# A nanobody interface with a Megamonas L7Ae family protein

The target is a Megamonas protein of the ribosomal L7Ae/L30e/S12e/Gadd45 family, possibly a single domain of it. Its binding site is largely helical, bringing a segment near the N terminus together with later helices and their adjoining loops.

Target sequence: MKSRKLINILSMACRAGKILSGEFVIEKALAGRHNIKLILLAEDTAQATQAKYEKLAEKHKILLRKTPLTKEELANSIGKTDRAAAAVCDDGFGKAVLKILDN

Starting nanobody (VHH) sequence: EVQLVESGGGLVQPGGSLTLSCAASGFTISDKAMAWYRQAPGKKRELVAGIFELDTTYYMDSVKGRFTISRDNAKNSVYLQMNSLRAEDTAVYYCATNDPSGNIGRRGRPELLWGQGTLVTVSS

Residues are numbered sequentially along each chain, not by an antibody convention. The target offers a nonpolar patch formed by I9, M12, F93 and A96, and the site also includes the basic residues K5, R15 and K99. The starting binder covers the patch with A33 and A35 from CDR1, L47 from the framework and F52 from CDR2. Its CDR3 reaches the target's N8, S11 and R15 and the stretch from N76 to G79.

All structures and changes in binding described here are computed predictions, not measurements. Each mutant is built from and compared with the reference, the best design so far, which at first is the starting nanobody.

## The nonpolar patch and its rim

The swap A33->W ranks far worse than the reference. Alanine at this CDR1 position rests its methyl group against the target's M12, whereas the tryptophan mutant cannot be placed reliably on the target. The likely explanation is that an indole ring needs more room than this part of the interface allows.

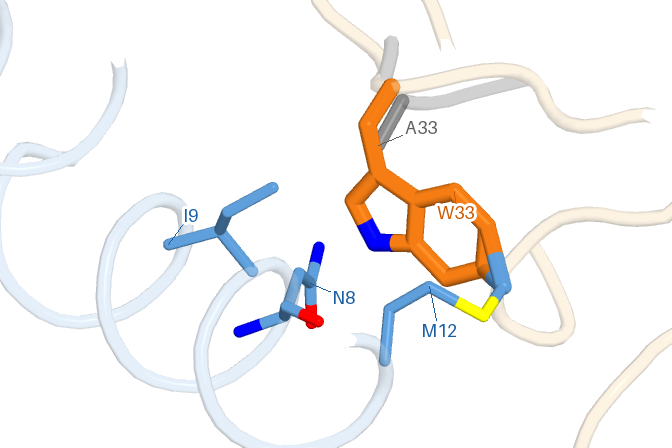
The A33->W swap near target N8, I9 and M12, with the old side chain in gray, the new one in orange and target residues in blue. These views use one predicted model apiece and draw its polar contacts as dashes; the description keeps to bonds found in a majority of the models.

In CDR2, F52->W is expected to hurt greatly. The binder's phenylalanine lies against target I9, M12, F93 and A96, bridging helices from opposite ends of the chain. With tryptophan, no dependable binding arrangement emerges. Both residues are aromatic, so the size and shape of the ring probably matter here.

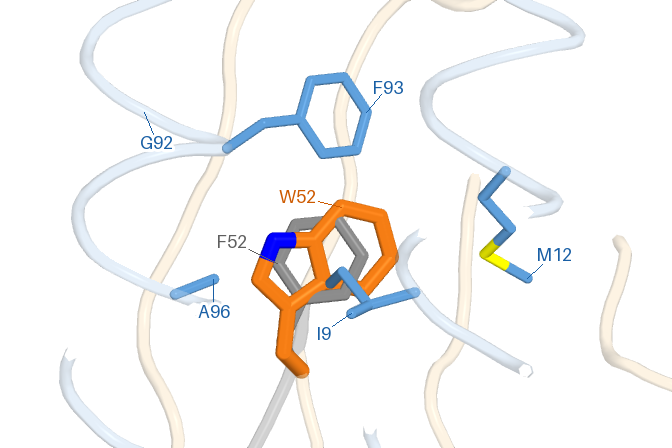
The F52->W swap among target I9, M12, G92, F93 and A96.

The mutant T56->Q ranks about level with the reference. Threonine at this CDR2 position touches the target's A96 and K99. Glutamine keeps those contacts and adds a hydrogen bond to the backbone of A96, but the cost of ordering a longer side chain and removing its water may cancel the gain. T56 stays.

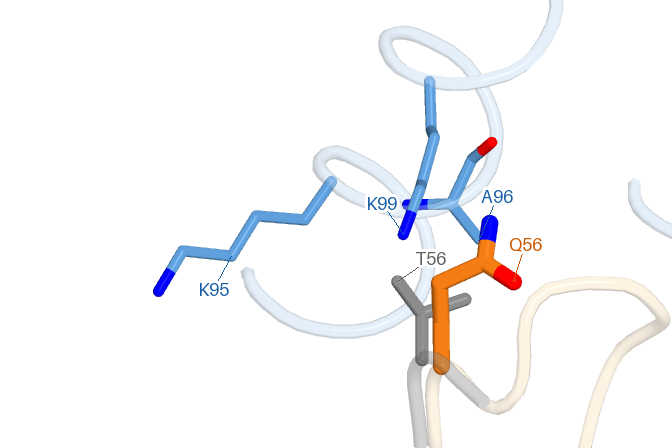
The T56->Q swap beside target K95, A96 and K99.

With F52->L, the design ranks far worse. The binder's well-defined seat on target I9, M12, F93 and A96 gives way to an uncertain placement. Leucine is nonpolar, but it is smaller than phenylalanine and has no flat face, which suggests that hydrophobicity alone does not satisfy this patch.

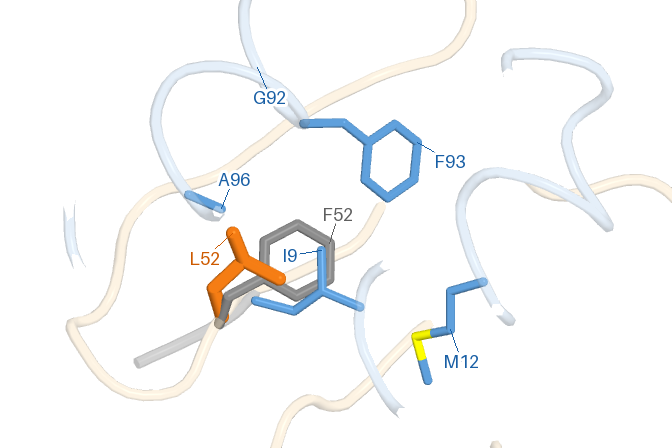
The F52->L mutant laid onto the earlier design's pose, with target I9, M12, G92, F93 and A96.

The swap L54->F ranks better. This CDR2 residue faces the end of the target's last helix, where leucine contacts K99. Phenylalanine keeps that contact and extends to target N103. Lysine carries its charge at the end of a hydrocarbon stem, and a broad ring may cover that stem and its surroundings well. The mutant becomes the reference.

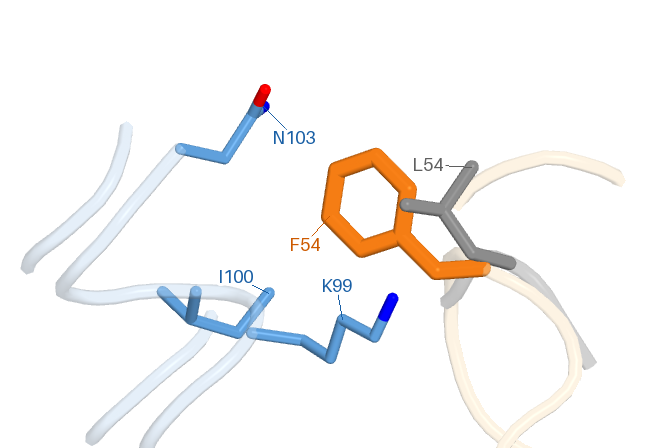
The L54->F swap near target K99, I100 and N103.

At the same position, F54->S is expected to hurt. Where the ring lies along target K99 and N103, serine only grazes K99. A short polar side chain apparently leaves too much of the helix end uncovered, and F54 is retained.

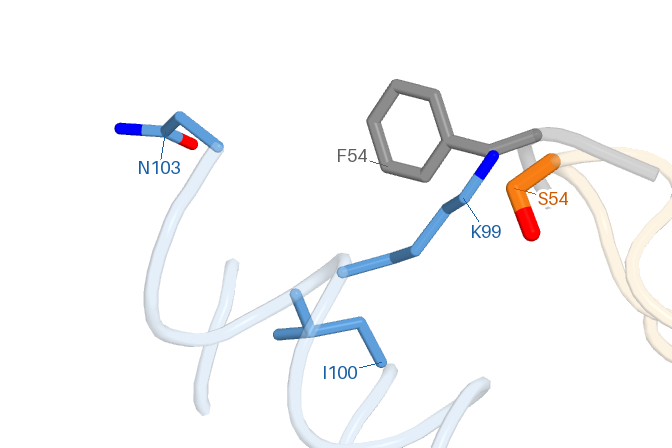
The F54->S swap near target K99, I100 and N103.

The mutant F52->Y ranks far below the reference. Tyrosine remains against target I9 but loses the contacts that phenylalanine makes with M12, F93 and A96. The only chemical difference is a hydroxyl group, which lengthens the side chain and is costly to bury without a hydrogen bond partner. Taken with tryptophan and leucine, this result points to a site closely matched to phenylalanine.

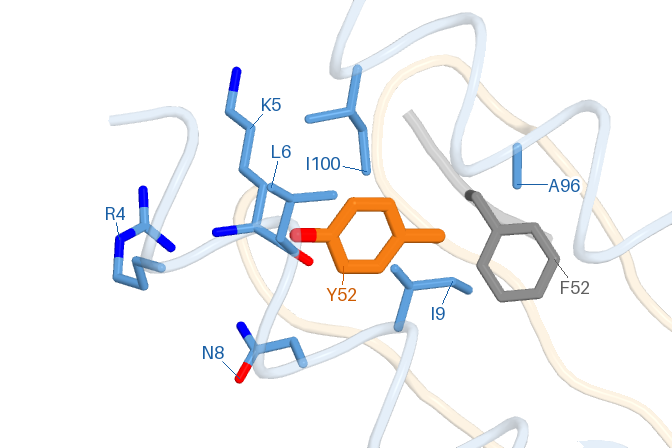
The F52->Y swap with target residues including K5, N8, I9, A96 and I100.

For T56->Y, the ranking is also far worse. Tyrosine preserves the contacts with target A96 and K99 and adds K95, so the contacts alone do not explain the drop. A rigid ring may be harder to accommodate here than flexible glutamine. Touching more of the target does not guarantee a better design.

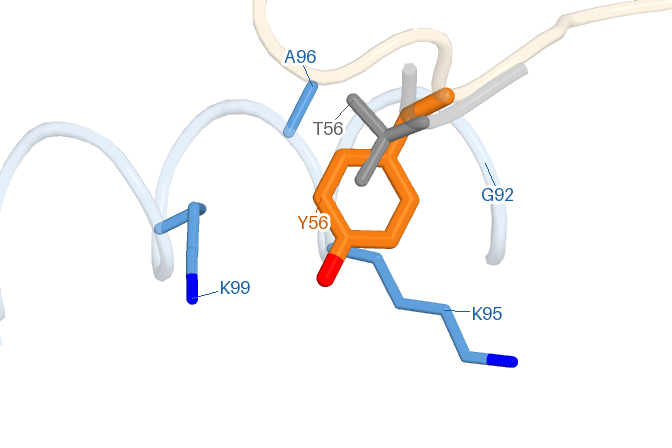
The T56->Y swap beside target G92, K95, A96 and K99.

## CDR3 beside the target's R15

The swap R109->L is expected to help. In the reference, this CDR3 arginine contacts target I78 and G79 while holding its positive charge close to that of target R15. Leucine keeps the I78 and G79 contacts and also settles against S11 and R15. Relief of charge repulsion and a closer nonpolar fit are both plausible causes, and this swap cannot separate them. The new reference carries F54 and L109.

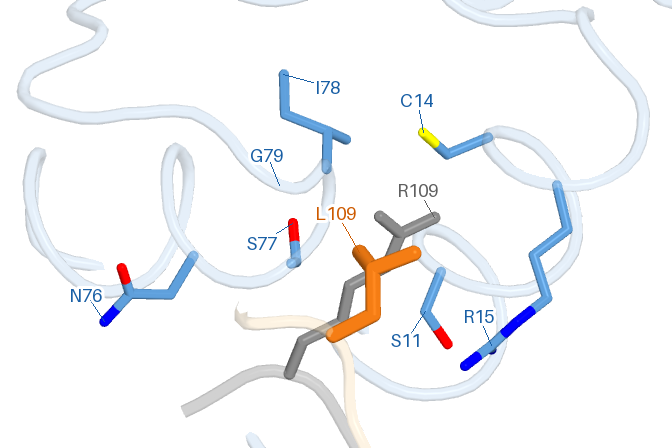
The R109->L swap with target S11, C14, R15 and N76 through G79.

## CDR1 and CDR2 along the helices

The reversal F54->L now ranks about the same as the reference. In this background, either residue contacts target K99 and I100. Elsewhere, binder A33 gains a contact with target N8, binder N98 loses its packing against N8, and the salt bridge from binder E53 to target K5 disappears. The earlier advantage of phenylalanine over leucine thus seems to depend on the rest of the interface. F54 remains in the reference.

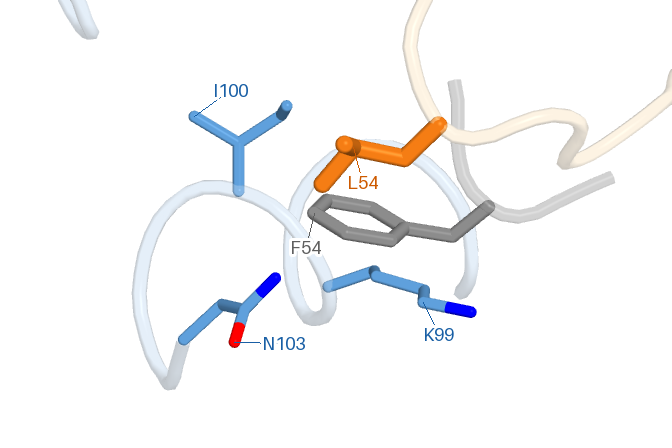
The F54->L swap near target K99, I100 and N103.

The mutant T56->A ranks worse. Threonine in the current reference meets target K95, A96 and K99, while alanine reaches only A96. Binder N98 also loses its packing against target N8. Position 56 appears to need a moderate size: threonine and glutamine both reach K99 without the bulk of tyrosine.

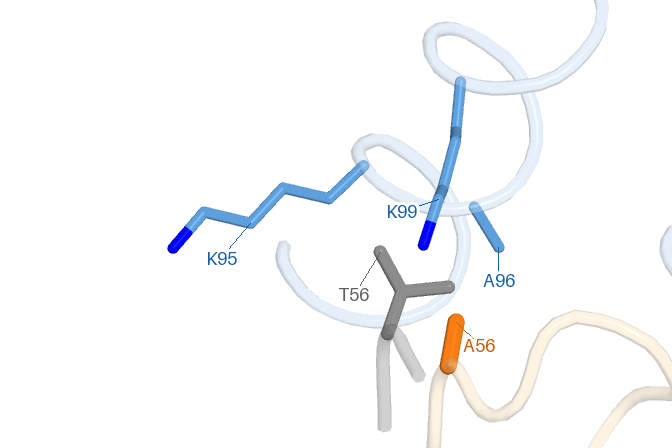
The T56->A swap beside target K95, A96 and K99.

Back in CDR1, A33->N is expected to make little difference. Alanine now only brushes target N8 and M12, and asparagine makes fuller contact with M12. However, binder L47 loses its contact with M12, and binder F54 parts from target I100, so the changes may offset one another. The position tolerates a modest enlargement, unlike the earlier tryptophan, but A33 is kept.

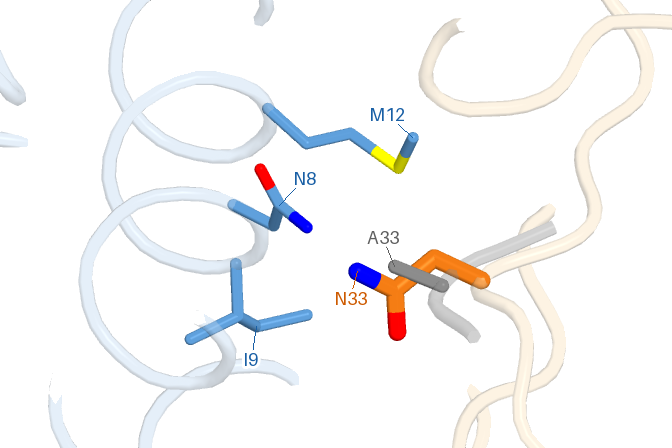
The A33->N swap near target N8, I9 and M12.

The nearby swap A35->S leaves the ranking essentially unchanged. Alanine and serine both sit against the target's M12. The added hydroxyl seems small enough to fit while offering no evident benefit, so the swap is not carried forward.

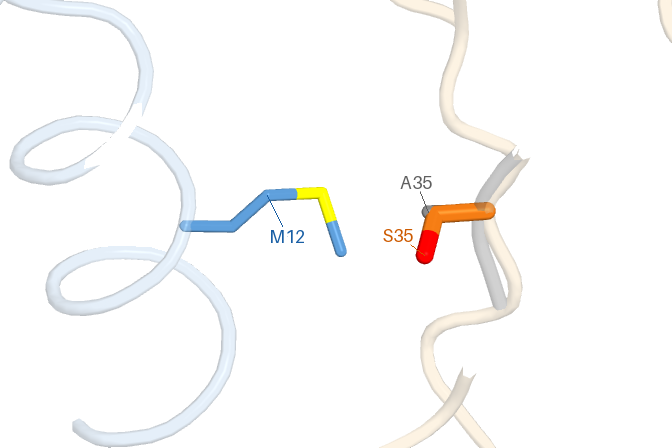
The A35->S swap next to target M12.

With D31->G, the design again ranks alongside the reference. Both versions of this CDR1 residue make only glancing contact with target K5, although binder E53 gains a contact with target I100 in the mutant. An aspartate near a lysine might look valuable, but this one probably sits too far out to contribute much. The reference keeps D31.

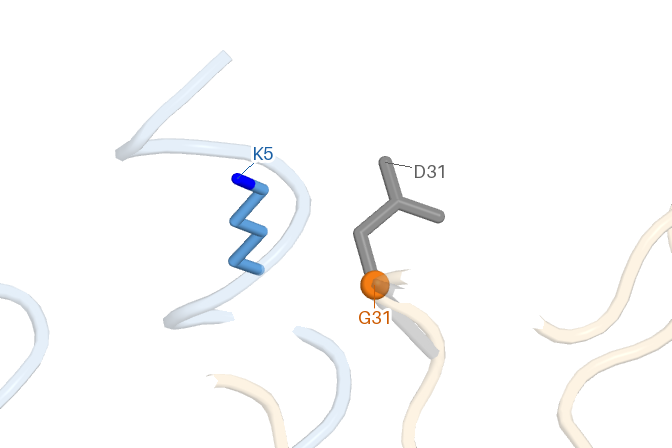
The D31->G swap next to target K5.

The CDR2 swap T57->L ranks far worse. Neither residue does more than skim target G92, and the differences appear elsewhere. Binder A35 and L47 both lose contact with target M12 while binder A33 gains it, and the salt bridge between binder E53 and target K5 is lost. Threonine branches at its beta carbon and favors an extended backbone, so it may support the shape that presents its neighbors to the target.

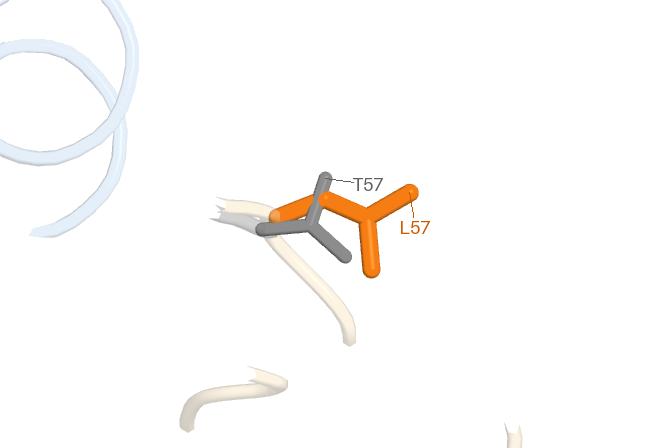
The T57->L swap, with no target residue close enough to be drawn.

## CDR3 along the stretch from E73 to G79

The swap L109->Y is expected to hurt. Tyrosine retains leucine's contacts with target S11, R15, I78 and G79 and adds S77, but across the interface binder F54 loses target I100. The larger ring may shift how the nanobody sits. Both residues are neutral, so avoiding positive charge appears to be only part of what position 109 needs.

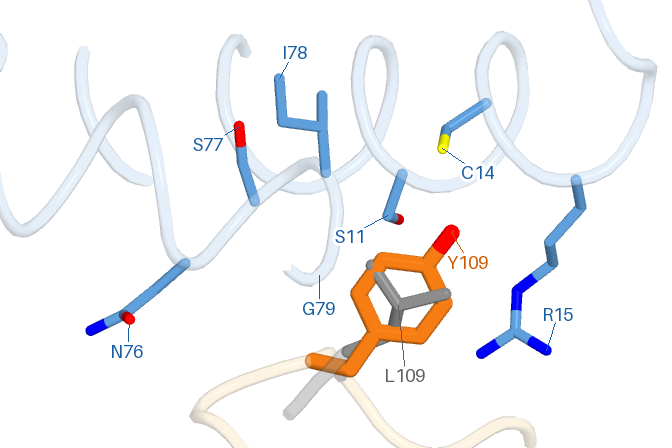
The L109->Y swap with target S11, C14, R15 and N76 through G79.

The mutant G105->F ranks better. Glycine at this CDR3 position has no consistent contact with the target, and phenylalanine only just reaches target E73. The clearer gains lie elsewhere, as binder I104 comes against target R4 and binder A33 against target N8. Replacing a flexible glycine may favor a loop shape that positions I104 well, which would make the benefit largely indirect. F105 joins F54 and L109 in the reference.

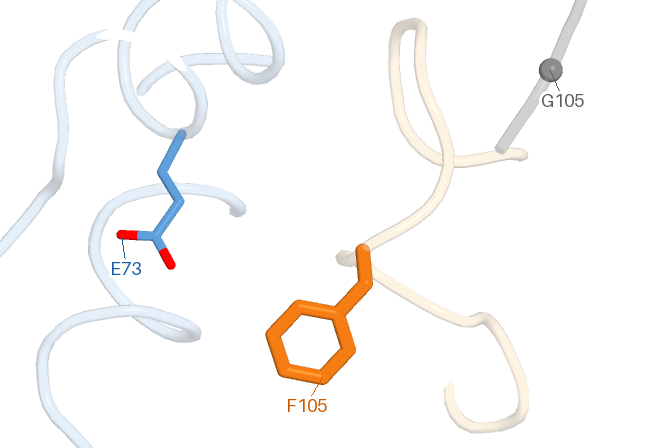
The G105->F swap near target E73, with the old binder laid onto the new pose.

## The end of the C-terminal helix

The swap F54->Y ranks on a par with the reference. Either ring contacts target K99, I100 and N103. At this edge of the site the hydroxyl can probably point toward water, which would explain why the same chemical change is tolerated at binder position 54 but costly at 52. F54 is retained.

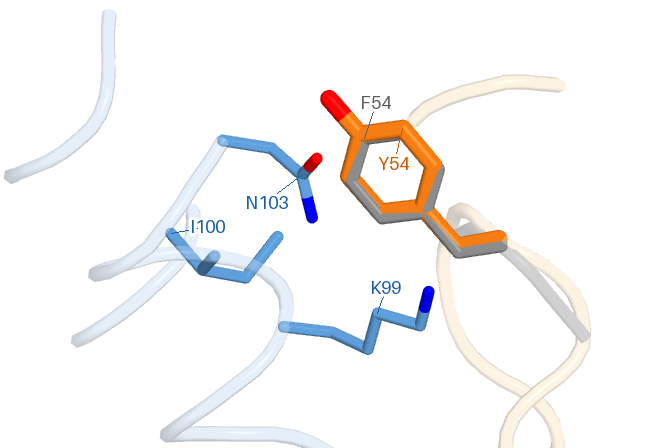
The F54->Y swap near target K99, I100 and N103.

## The whole interface

The best design is L54->F/G105->F/R109->L. It ranks far better than the starting nanobody, and its interface is predicted with confidence.

Final sequence: EVQLVESGGGLVQPGGSLTLSCAASGFTISDKAMAWYRQAPGKKRELVAGIFEFDTTYYMDSVKGRFTISRDNAKNSVYLQMNSLRAEDTAVYYCATNDPSGNIFRRGLPELLWGQGTLVTVSS

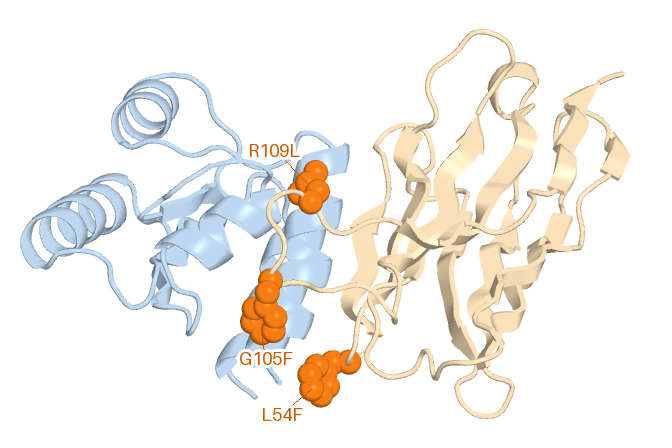
The final complex, with the target in pale blue, the binder in pale orange and the side chains that differ from the start as orange spheres.

The predictions favor a binder built around F52, whose ring covers target I9, M12, F93 and A96. Binder A35 and L47 help cover that patch, and Y58 meets target D90 and F93. The modelled polar links are a salt bridge from binder E53 to target K5, hydrogen bonds from binder N98 to target N8 and S11, and a hydrogen bond from the backbone of binder P110 to target R15, although no swap tests these links directly.

Around this center, the preferred binder has a small residue at 33 and 35, a medium one such as threonine or glutamine at 56, and a sizeable nonpolar or aromatic one at 54 to lie along target K99. In CDR3, the predictions favor leucine at 109 beside target R15, and phenylalanine over glycine at 105, possibly for its effect on the loop.

They disfavor tryptophan, leucine or tyrosine at 52, tryptophan at 33, serine at 54, alanine or tyrosine at 56, and arginine or tyrosine at 109. They also favor keeping threonine over leucine at 57, a position that scarcely meets the target yet appears to support the residues that do.